# Side-chain changes in a nanobody directed at a Bacillus cupin

Target, a cupin domain-containing protein from Bacillus (possibly one domain of it): MIEDDGNYMTCPFIPFDNETKFEVYKMEIKSGGVHKSNPHYKGVKEYVFVSTGNIEIEIEDKVYRASSGEAVVFPGDVYHTYKNIGETTVSTFILFFYPNR

Starting binder, a nanobody (VHH) of 114 residues: QVQLVESGGGLVQAGGSLRLSCAASGSLSDVFAMGWYRQAPGKQRELVAAIFIGGVLIYADSVKGRFTLSRDNAKNTVYLQMNSLKPEDTAVYYCNVIKGRSYWGQGTQVTVSS

Predicted complex (target, then binder):
């Protein structure tokens, strides 16, 4: 489990599966939490699915928002920032797709 | 546009079973995710079970081993088999499909009495 400043937590949920080429993490961000993520491996796609709460994701110069039952899909090999500007903890599943692994 | 119609909710005693169905009126060929969320009074809506892109199945920890998500592509229908029901499973259950955007059903009430 990785914690940035006490307001951001991730942990492995489903390990990389060579048949699907996906791995899954759970991510939680408390109210007001912000996490700047470094680019992942070249060509990785990132799928952020919201279980509860609301998340804001800044990818380069664009901002995307998602709530429960919604998702944001983006290239995981660029800088991106997760934010919780809401009043409750946001809970998500992050699926990483590795097309070349 | 995808329209979703849930059925199968109701009142059941603890330890019992229910099977929820979600019939979709639109094509599900390129669905990004499909599954079930629930919302109990005074709580946030939360994921119960979903089939995500690539065939990845995710179940909430609270329902693992008790609930089984399945789908019938020929009928454009998603099922949630709920076994060993507990009072804490009492909620409105919503079918959800992500295809370009998120679509929701109207919800079906599940009430588990002790």
């Amino acid at each position: 489990m990785i914690e940035d400043d006490g307001n951001y937590m991730t942990c492995p949920f489903i390990p990389f599966d060579n048949e699907t080429k996906f791995e899954v993490y759970k991510m939680e961000i408390k109210s007001g939490g912000v996490h700047k993520s470094n680019p992942h491996y070249k060509g990785v796609k990132e799928y952020v699915f919201v279980s509860t709460g609301n998340i804001e994701i800044e990818i380069e110069d664009k901002v995307y928002r998602a709530s429960s039952g919604e998702a944001v899909v983006f290239p995981g090999d660029v800088y991106h920032t997760y934010k919780n500007i809401g009043e409750t903890t946001v809970s998500t599943f992050i699926l990483f797709f590795y097309p070349n692994r | 546009q995808v329209q979703l119609v849930e059925s199968g909710g109701g009142l059941v005693q603890a330890g019992g079973s229910l099977r929820l169905s979600c019939a979709a009126s639109g094509s599900l060929s390129d669905v990004f995710a499909m599954g079930w969320y629930r919302q109990a009074p005074g709580k946030q809506r939360e994921l119960v079970a979903a089939i995500f892109i690539g065939g990845v199945l995710i179940y909430a920890d609270s329902v693992k081993g008790r609930f089984t998500l399945s789908r019938d592509n020929a009928k454009n229908t998603v099922y949630l088999q709920m076994n060993s029901l507990k009072p804490e499973d009492t909620a409105v259950y919503y079918c959800n499909v992500i295809k370009g955007r998120s679509y929701w059903g109207q919800g079906t009430q599940v009430t588990v009495s002790s």

The site lay mostly on the target's β-strands. CDR1 and CDR2 of the starting binder faced a largely aromatic surface that included target F13, F22, Y47, F49, F93 and L95. CDR3 and part of the framework met the target's S68–G69–E70 stretch, and binder D61 formed a salt bridge with target K26. Numbering is sequential along each chain and follows no antibody scheme.

Every structure and every judgement of binding here came from computation, with no experimental measurement behind it. Each variant was made from the best design so far, the incumbent, and compared with it.

## CDR3 and the surface around target G69

The first variant combined I53L in CDR2 with I98W in CDR3, and ranked far worse than the starting design. Binder I53 had rested on target F22 and Y47, and I98 on target F49, G69 and E70. No reliable complex was predicted after the changes. Tryptophan may have been too bulky, but the pairing left the cause open.

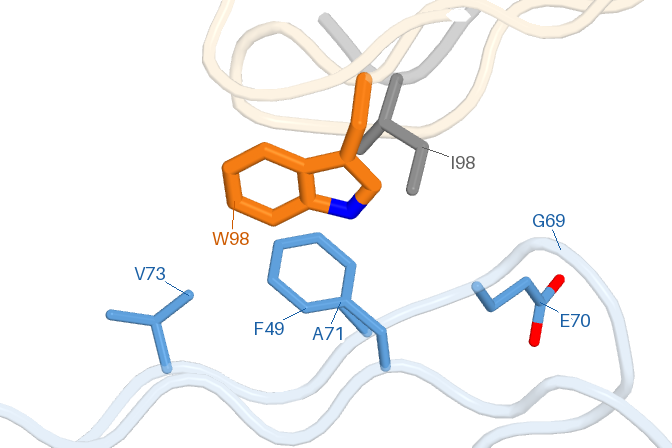
Binder change I98W near target F49, G69 and E70, with the old side chain in gray, the new one in orange and target residues in blue. Throughout, dashed lines are the polar contacts of just the one model drawn; the text follows the consensus of the predictions, so the two can differ.

I98E alone was far less likely to bind, by the model, which could no longer place the nanobody with confidence. Glutamate would put a negative charge where isoleucine had covered target F49, close to the already acidic E70. Lost hydrophobic packing and charge repulsion were both plausible costs.

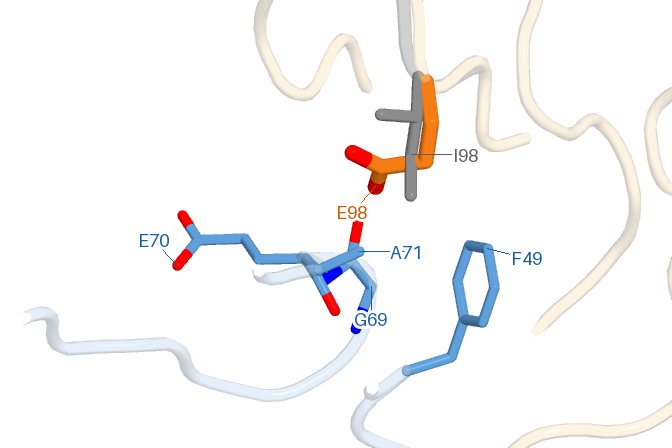
I98E laid onto the earlier design's pose, with target F49, G69, E70 and A71.

N96D, also in CDR3, was far inferior by the score. Binder N96 had only grazed target G69, yet the variant had no dependable pose. Aspartate is about the same size as asparagine but is charged and cannot donate a side-chain hydrogen bond, which probably suited it poorly to a place near backbone carbonyls.

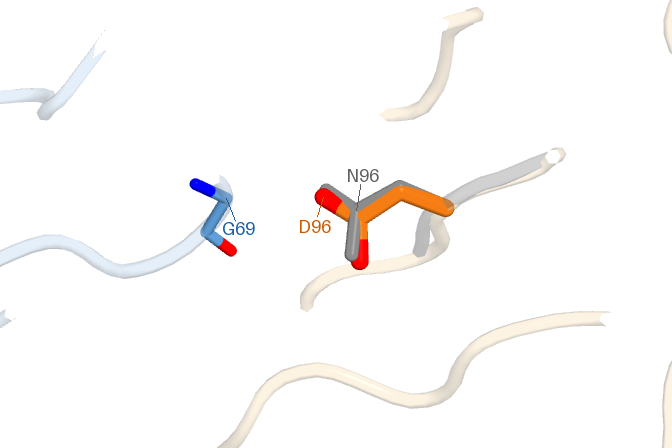
N96D laid onto the earlier design's pose, beside target G69.

With S102Y, the nanobody was expected to be a much weaker binder. Binder S102 had hydrogen-bonded to the backbone of target G69, whereas the tyrosine variant yielded no trustworthy complex. Tyrosine keeps a hydroxyl but carries it on a long, rigid side chain that may not have fitted. The starting design remained the incumbent.

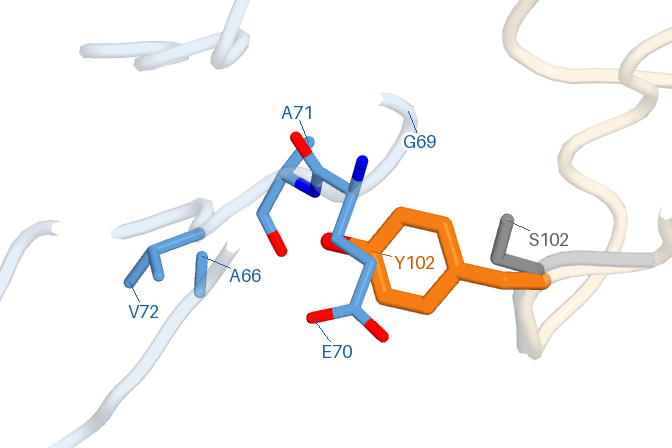
S102Y laid onto the earlier design's pose, near target G69, E70 and A71.

## CDR1, CDR2 and the surface around target F49

F32I, in CDR1, ranked better and became the incumbent. The binder's phenylalanine had packed against target Y47 and V73, while isoleucine only brushed A71 and V73. The gains came elsewhere: binder A50 reached target F49, and binder F52 extended its packing to target Y47 and F93. Framework Q44 lost its hold on target T88, and framework L47 its backbone hydrogen bond to target S51. Removing the ring seemed to let CDR2 settle more fully onto the aromatic surface.

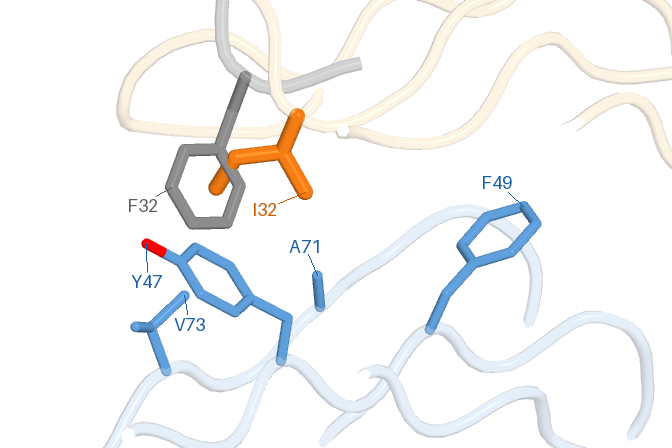
F32I with target Y47, F49, A71 and V73.

The pair I58L and S102R was far inferior to this new incumbent by the score. Binder I58 had lain against target F13, F49 and F93, and S102 had bonded to the G69 backbone, but the variant's placement was uncertain. Arginine's bulk could have crowded the target, as suspected for tyrosine, though the altered branching at 58 might also have contributed.

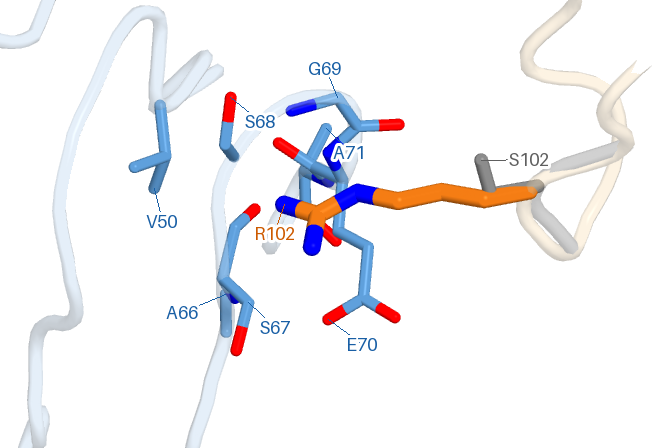
S102R laid onto the earlier design's pose, with target S68, G69, E70 and A71.

F52R made binding far less likely, by the model, and left no convincing pose. Binder F52 had sat among target Y47, F49, F93 and L95. Although arginine can stack on aromatic rings, burying its charge here without an acidic partner was probably too costly.

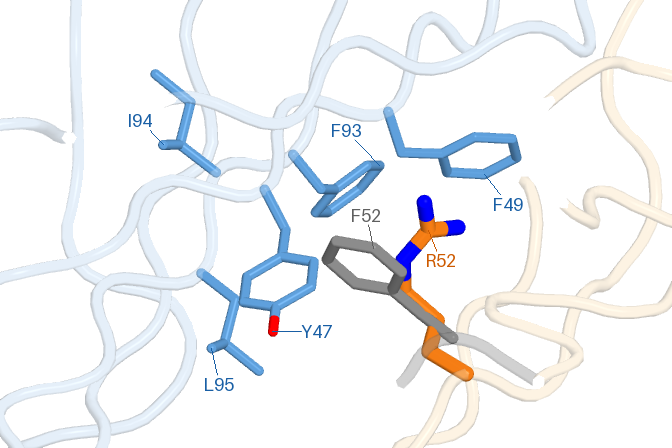
F52R laid onto the earlier design's pose, among target Y47, F49, F93 and L95.

I58R likewise ranked far worse. The binder's isoleucine had packed on target F13, F49 and F93, and no reliable complex emerged with arginine. This single change suggested that the phenylalanine cluster suited a compact nonpolar side chain better than a long, charged one.

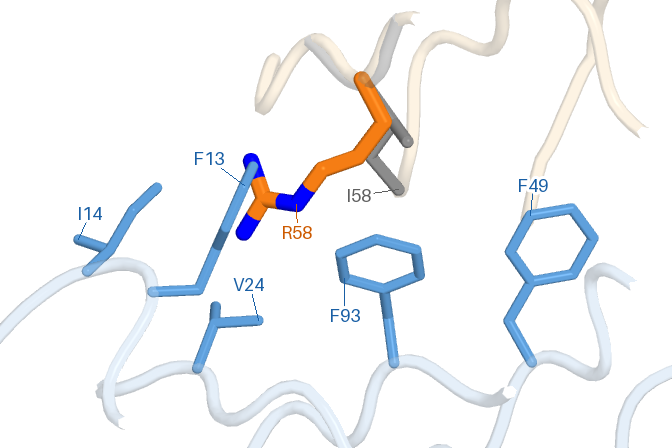
I58R laid onto the earlier design's pose, facing target F13, F49 and F93.

A50T together with G54V was expected to give a weaker binder. At binder position 54, valine packed on target T20 and F22, where glycine had scarcely met F22. Threonine at 50, however, kept no consistent contact in place of alanine's with target F49. Binder F52 also withdrew from target Y47 and F93, and binder I53 from L95. The framework gained hydrogen bonds to target T88, S68 and S51, which apparently did not compensate. Neither change could be blamed alone.

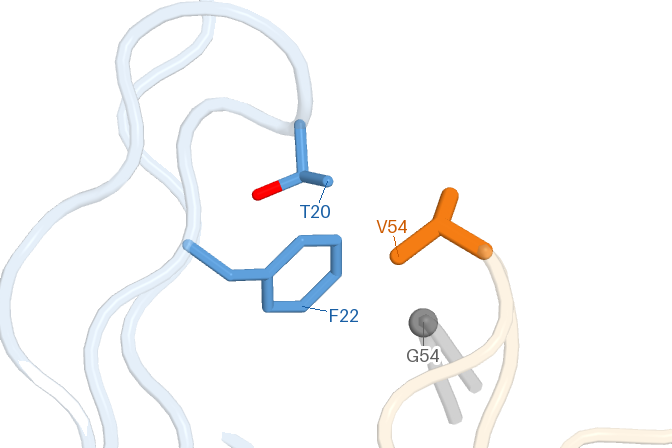
G54V beside target T20 and F22.

The variant carrying A50H and F52Y was far inferior by the score and could not be confidently positioned. Binder A50 had touched target F49, and F52 had occupied the neighbouring hydrophobic surface. Both replacements added size and polarity, so either could have disturbed that packing. The F32I design stayed the incumbent.

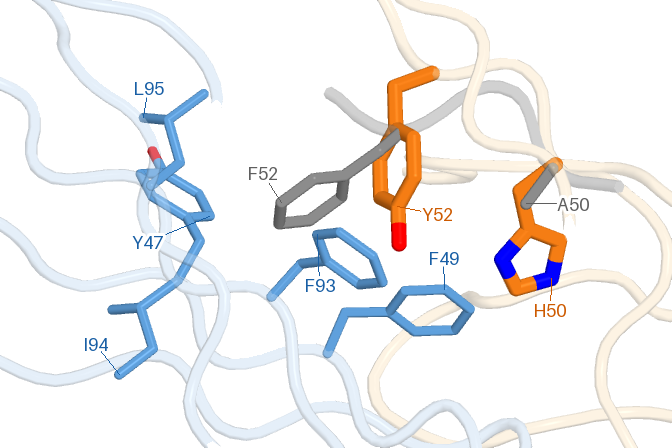
F52Y and A50H laid onto the earlier design's pose, with target Y47, F49, F93 and L95.

## CDR2 and the surface around target F22 and L95

I32V combined with G54F was more likely to bind, by the model, and both changes were carried forward. Binder V32 remained peripheral, much like isoleucine, just reaching target Y47, A71 and V73. At 54, glycine's faint contact with target F22 gave way to a ring packed against F22, L95 and F97. That added hydrophobic cover was the more obvious explanation, although this variant did not separate the two changes.

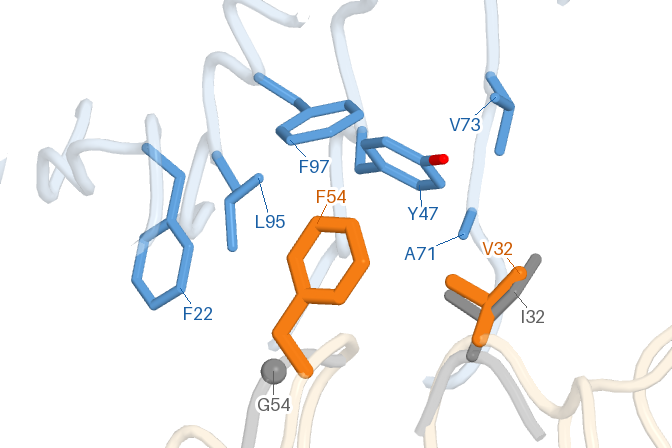
G54F and I32V with target F22, Y47, A71, V73, L95 and F97.

I53V with N96D ranked far worse. In the incumbent, binder I53 packed on target Y47 and L95, and N96 both touched target G69 and hydrogen-bonded to its backbone. Neither replacement held a stable contact, and binder V56 lost target V24. Since N96D had already been damaging alone, the result said little about valine at 53.

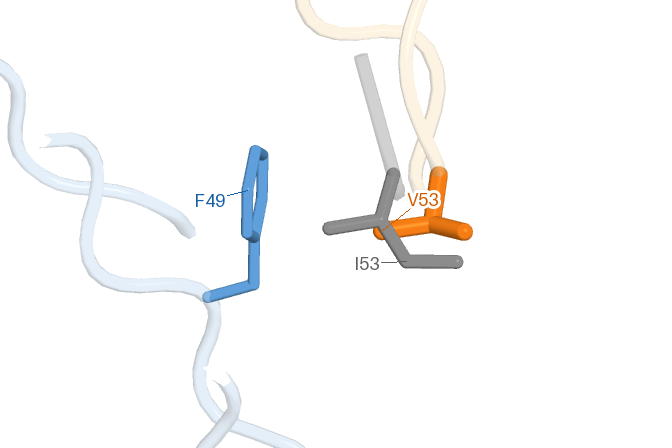
I53V near target F49, with the old binder laid onto the new pose.

F52L was superior by the score and became the incumbent. The binder's leucine packed only on target F49, whereas phenylalanine had also reached Y47, F93 and L95. Elsewhere, binder V32 came onto target F49, Q44 regained its hydrogen bond to target T88, and the R45 backbone bonded to target S68. Binder L47 and A50 left F49, and binder Y37 lost its bond to the G69 backbone. These exchanges did not clearly explain the gain. Perhaps a smaller side chain that was still nonpolar let the nanobody seat more comfortably.

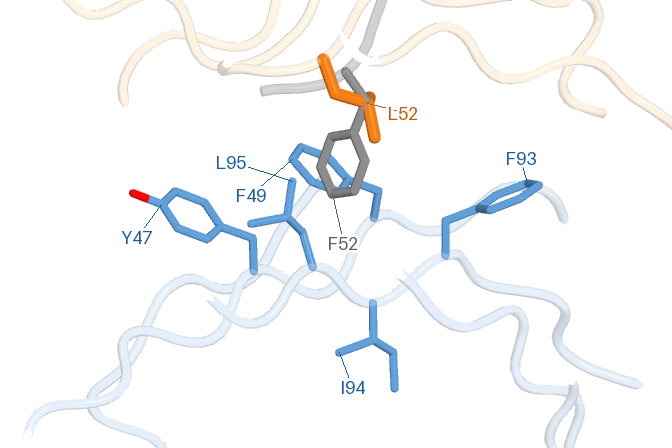
F52L among target Y47, F49, F93 and L95.

Introducing I53Q and F54T together produced a much weaker predicted binder, with no credible pose. Binder I53 had covered target Y47 and L95, and F54 had covered F22, L95 and F97. Two adjacent hydrophobic residues had become polar against a nonpolar surface, and their separate costs were unknown.

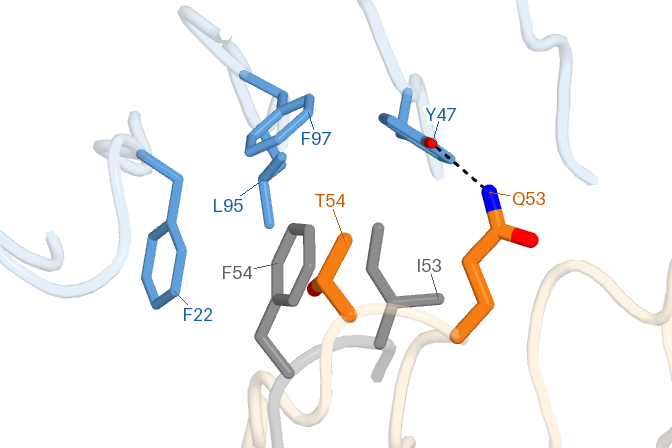
F54T and I53Q with target F22, Y47, L95 and F97.

Y59W ranked about the same, and the incumbent was kept. Tyrosine and tryptophan at this binder position each made only glancing contact with target F93, so the larger ring apparently had little to add or disturb.

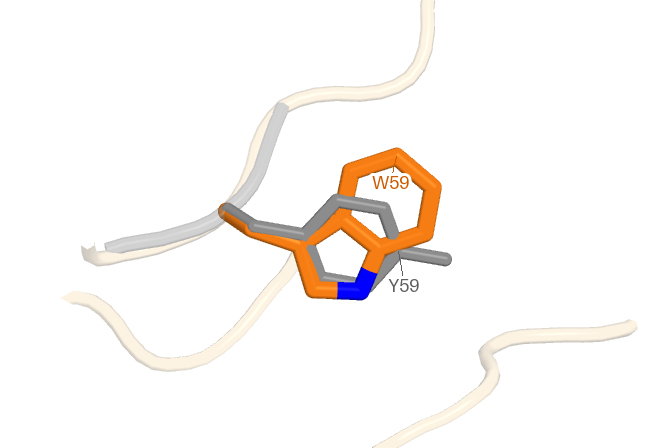
Y59W, with no target residue close enough to be drawn.

By the model, V56Y was far less likely to bind. The binder's tyrosine retained valine's packing on target I14 and F22 and added a hydrogen bond to target D17. Binder L52 gained target L95 and binder I98 gained F49, while binder F54 lost L95. The larger ring may have displaced F54, but the contacts did not account for so large a decline.

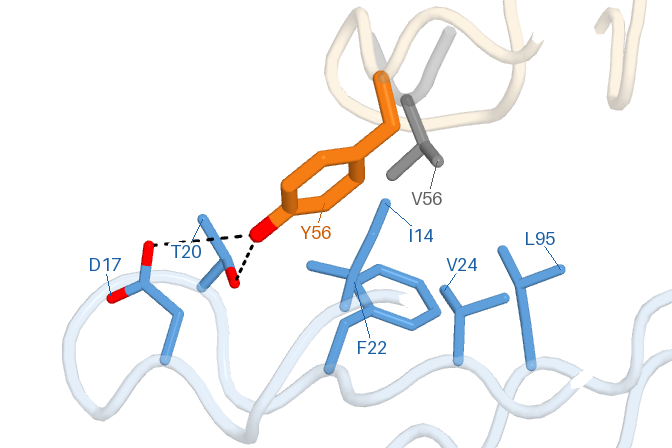
V56Y with target I14, D17, F22 and L95.

F54G paired with S102A was inferior by the score. Binder G54 hardly reached target F22, giving up the ring's packing on F22, L95 and F97. Binder A102 merely skimmed target G69 and E70, without serine's hydrogen bond. Binder I53 picked up target F22 as V56 lost it, and binder I98 picked up F49. Either change could have caused the decline.

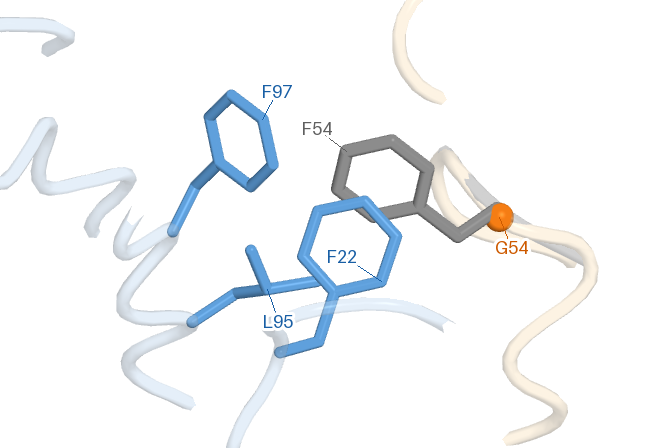
F54G with target F22, L95 and F97.

F54G alone also ranked worse. Packing on target F22, L95 and F97 again shrank to a slight touch on F22, with no other contact changes noted. This isolated the value of the binder's ring at 54, and indicated that the preceding decline could have arisen without S102A.

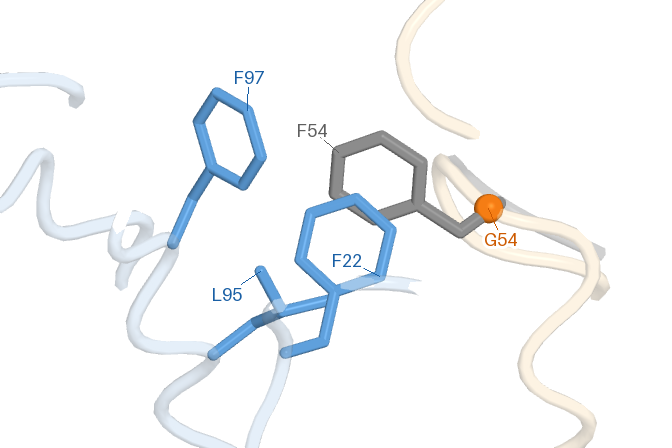
The single change F54G beside target F22, L95 and F97.

V56L with I58N was expected to bind far more weakly. Binder V56 had packed on target I14 and F22, and I58 on F13 and F93, but the variant had no dependable placement. A polar amide against phenylalanines and extra bulk at 56 were both possible causes.

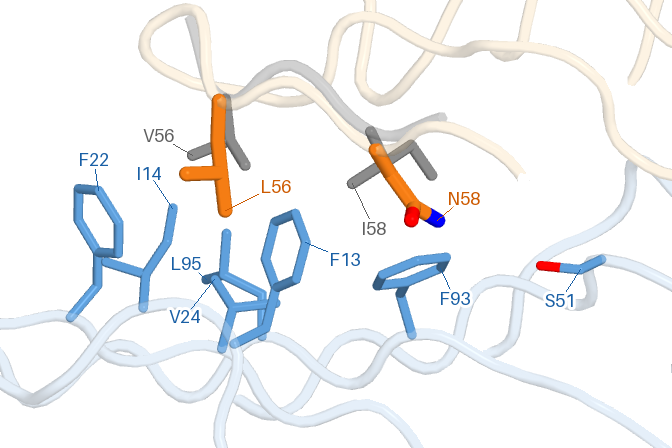
V56L and I58N laid onto the earlier design's pose, with target F13, I14, F22 and F93.

## The interface as a whole

The best design was the incumbent established by F52L. It differed from the start by F32V, F52L and G54F, ranked far better, and had a confidently predicted interface.

Final binder: QVQLVESGGGLVQAGGSLRLSCAASGSLSDVVAMGWYRQAPGKQRELVAAILIFGVLIYADSVKGRFTLSRDNAKNTVYLQMNSLKPEDTAVYYCNVIKGRSYWGQGTQVTVSS

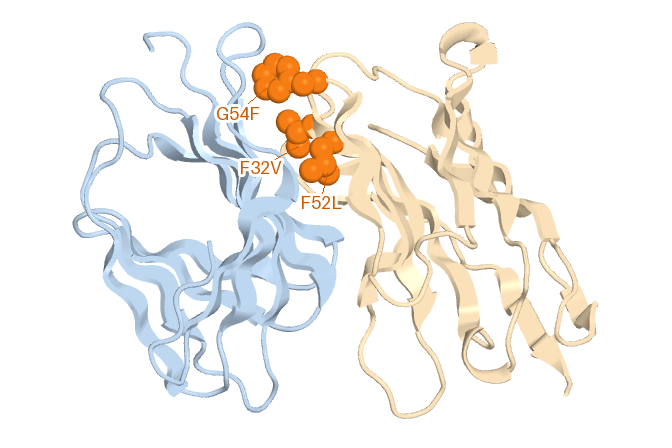
The whole final complex, with the target in pale blue, the binder in pale orange and side chains that differ from the start as orange spheres.

The predictions favored a closely fitted, nonpolar CDR1 and CDR2 against this target's aromatic face. Binder V32, A33 and L52 gathered on target F49, and aliphatic residues were preferred to phenylalanine at 32 and 52. Position 54 benefited from an aromatic ring spanning target F22, L95 and F97. Binder I53 covered target Y47 and L95, V56 covered I14 and F22, and I58 covered F13 and F93. Compact hydrophobic residues were the supported choice at those three positions, although 53 was never changed alone.

Around target G69, the predictions favored keeping binder I98 for packing and the small, neutral N96 and S102 for hydrogen bonds to the backbone, though the need for the serine's bond was not established. The framework completed the interface: binder Y37, R45 and L47 hydrogen-bonded to target V50, S68 and S51 respectively, Q44 bonded to target T88, W104 packed on target S68 and G69, and D61 paired with target K26.

The changes to avoid, by the model, were arginine at binder positions 52 or 58, an acid at 96 or 98, tyrosine at 56 or 102, and loss of the ring at 54. Larger or more polar residues at 50 were also suspect, though tested only in pairs. Side chains that matched the surface in size and polarity were favored over those that simply reached more of it.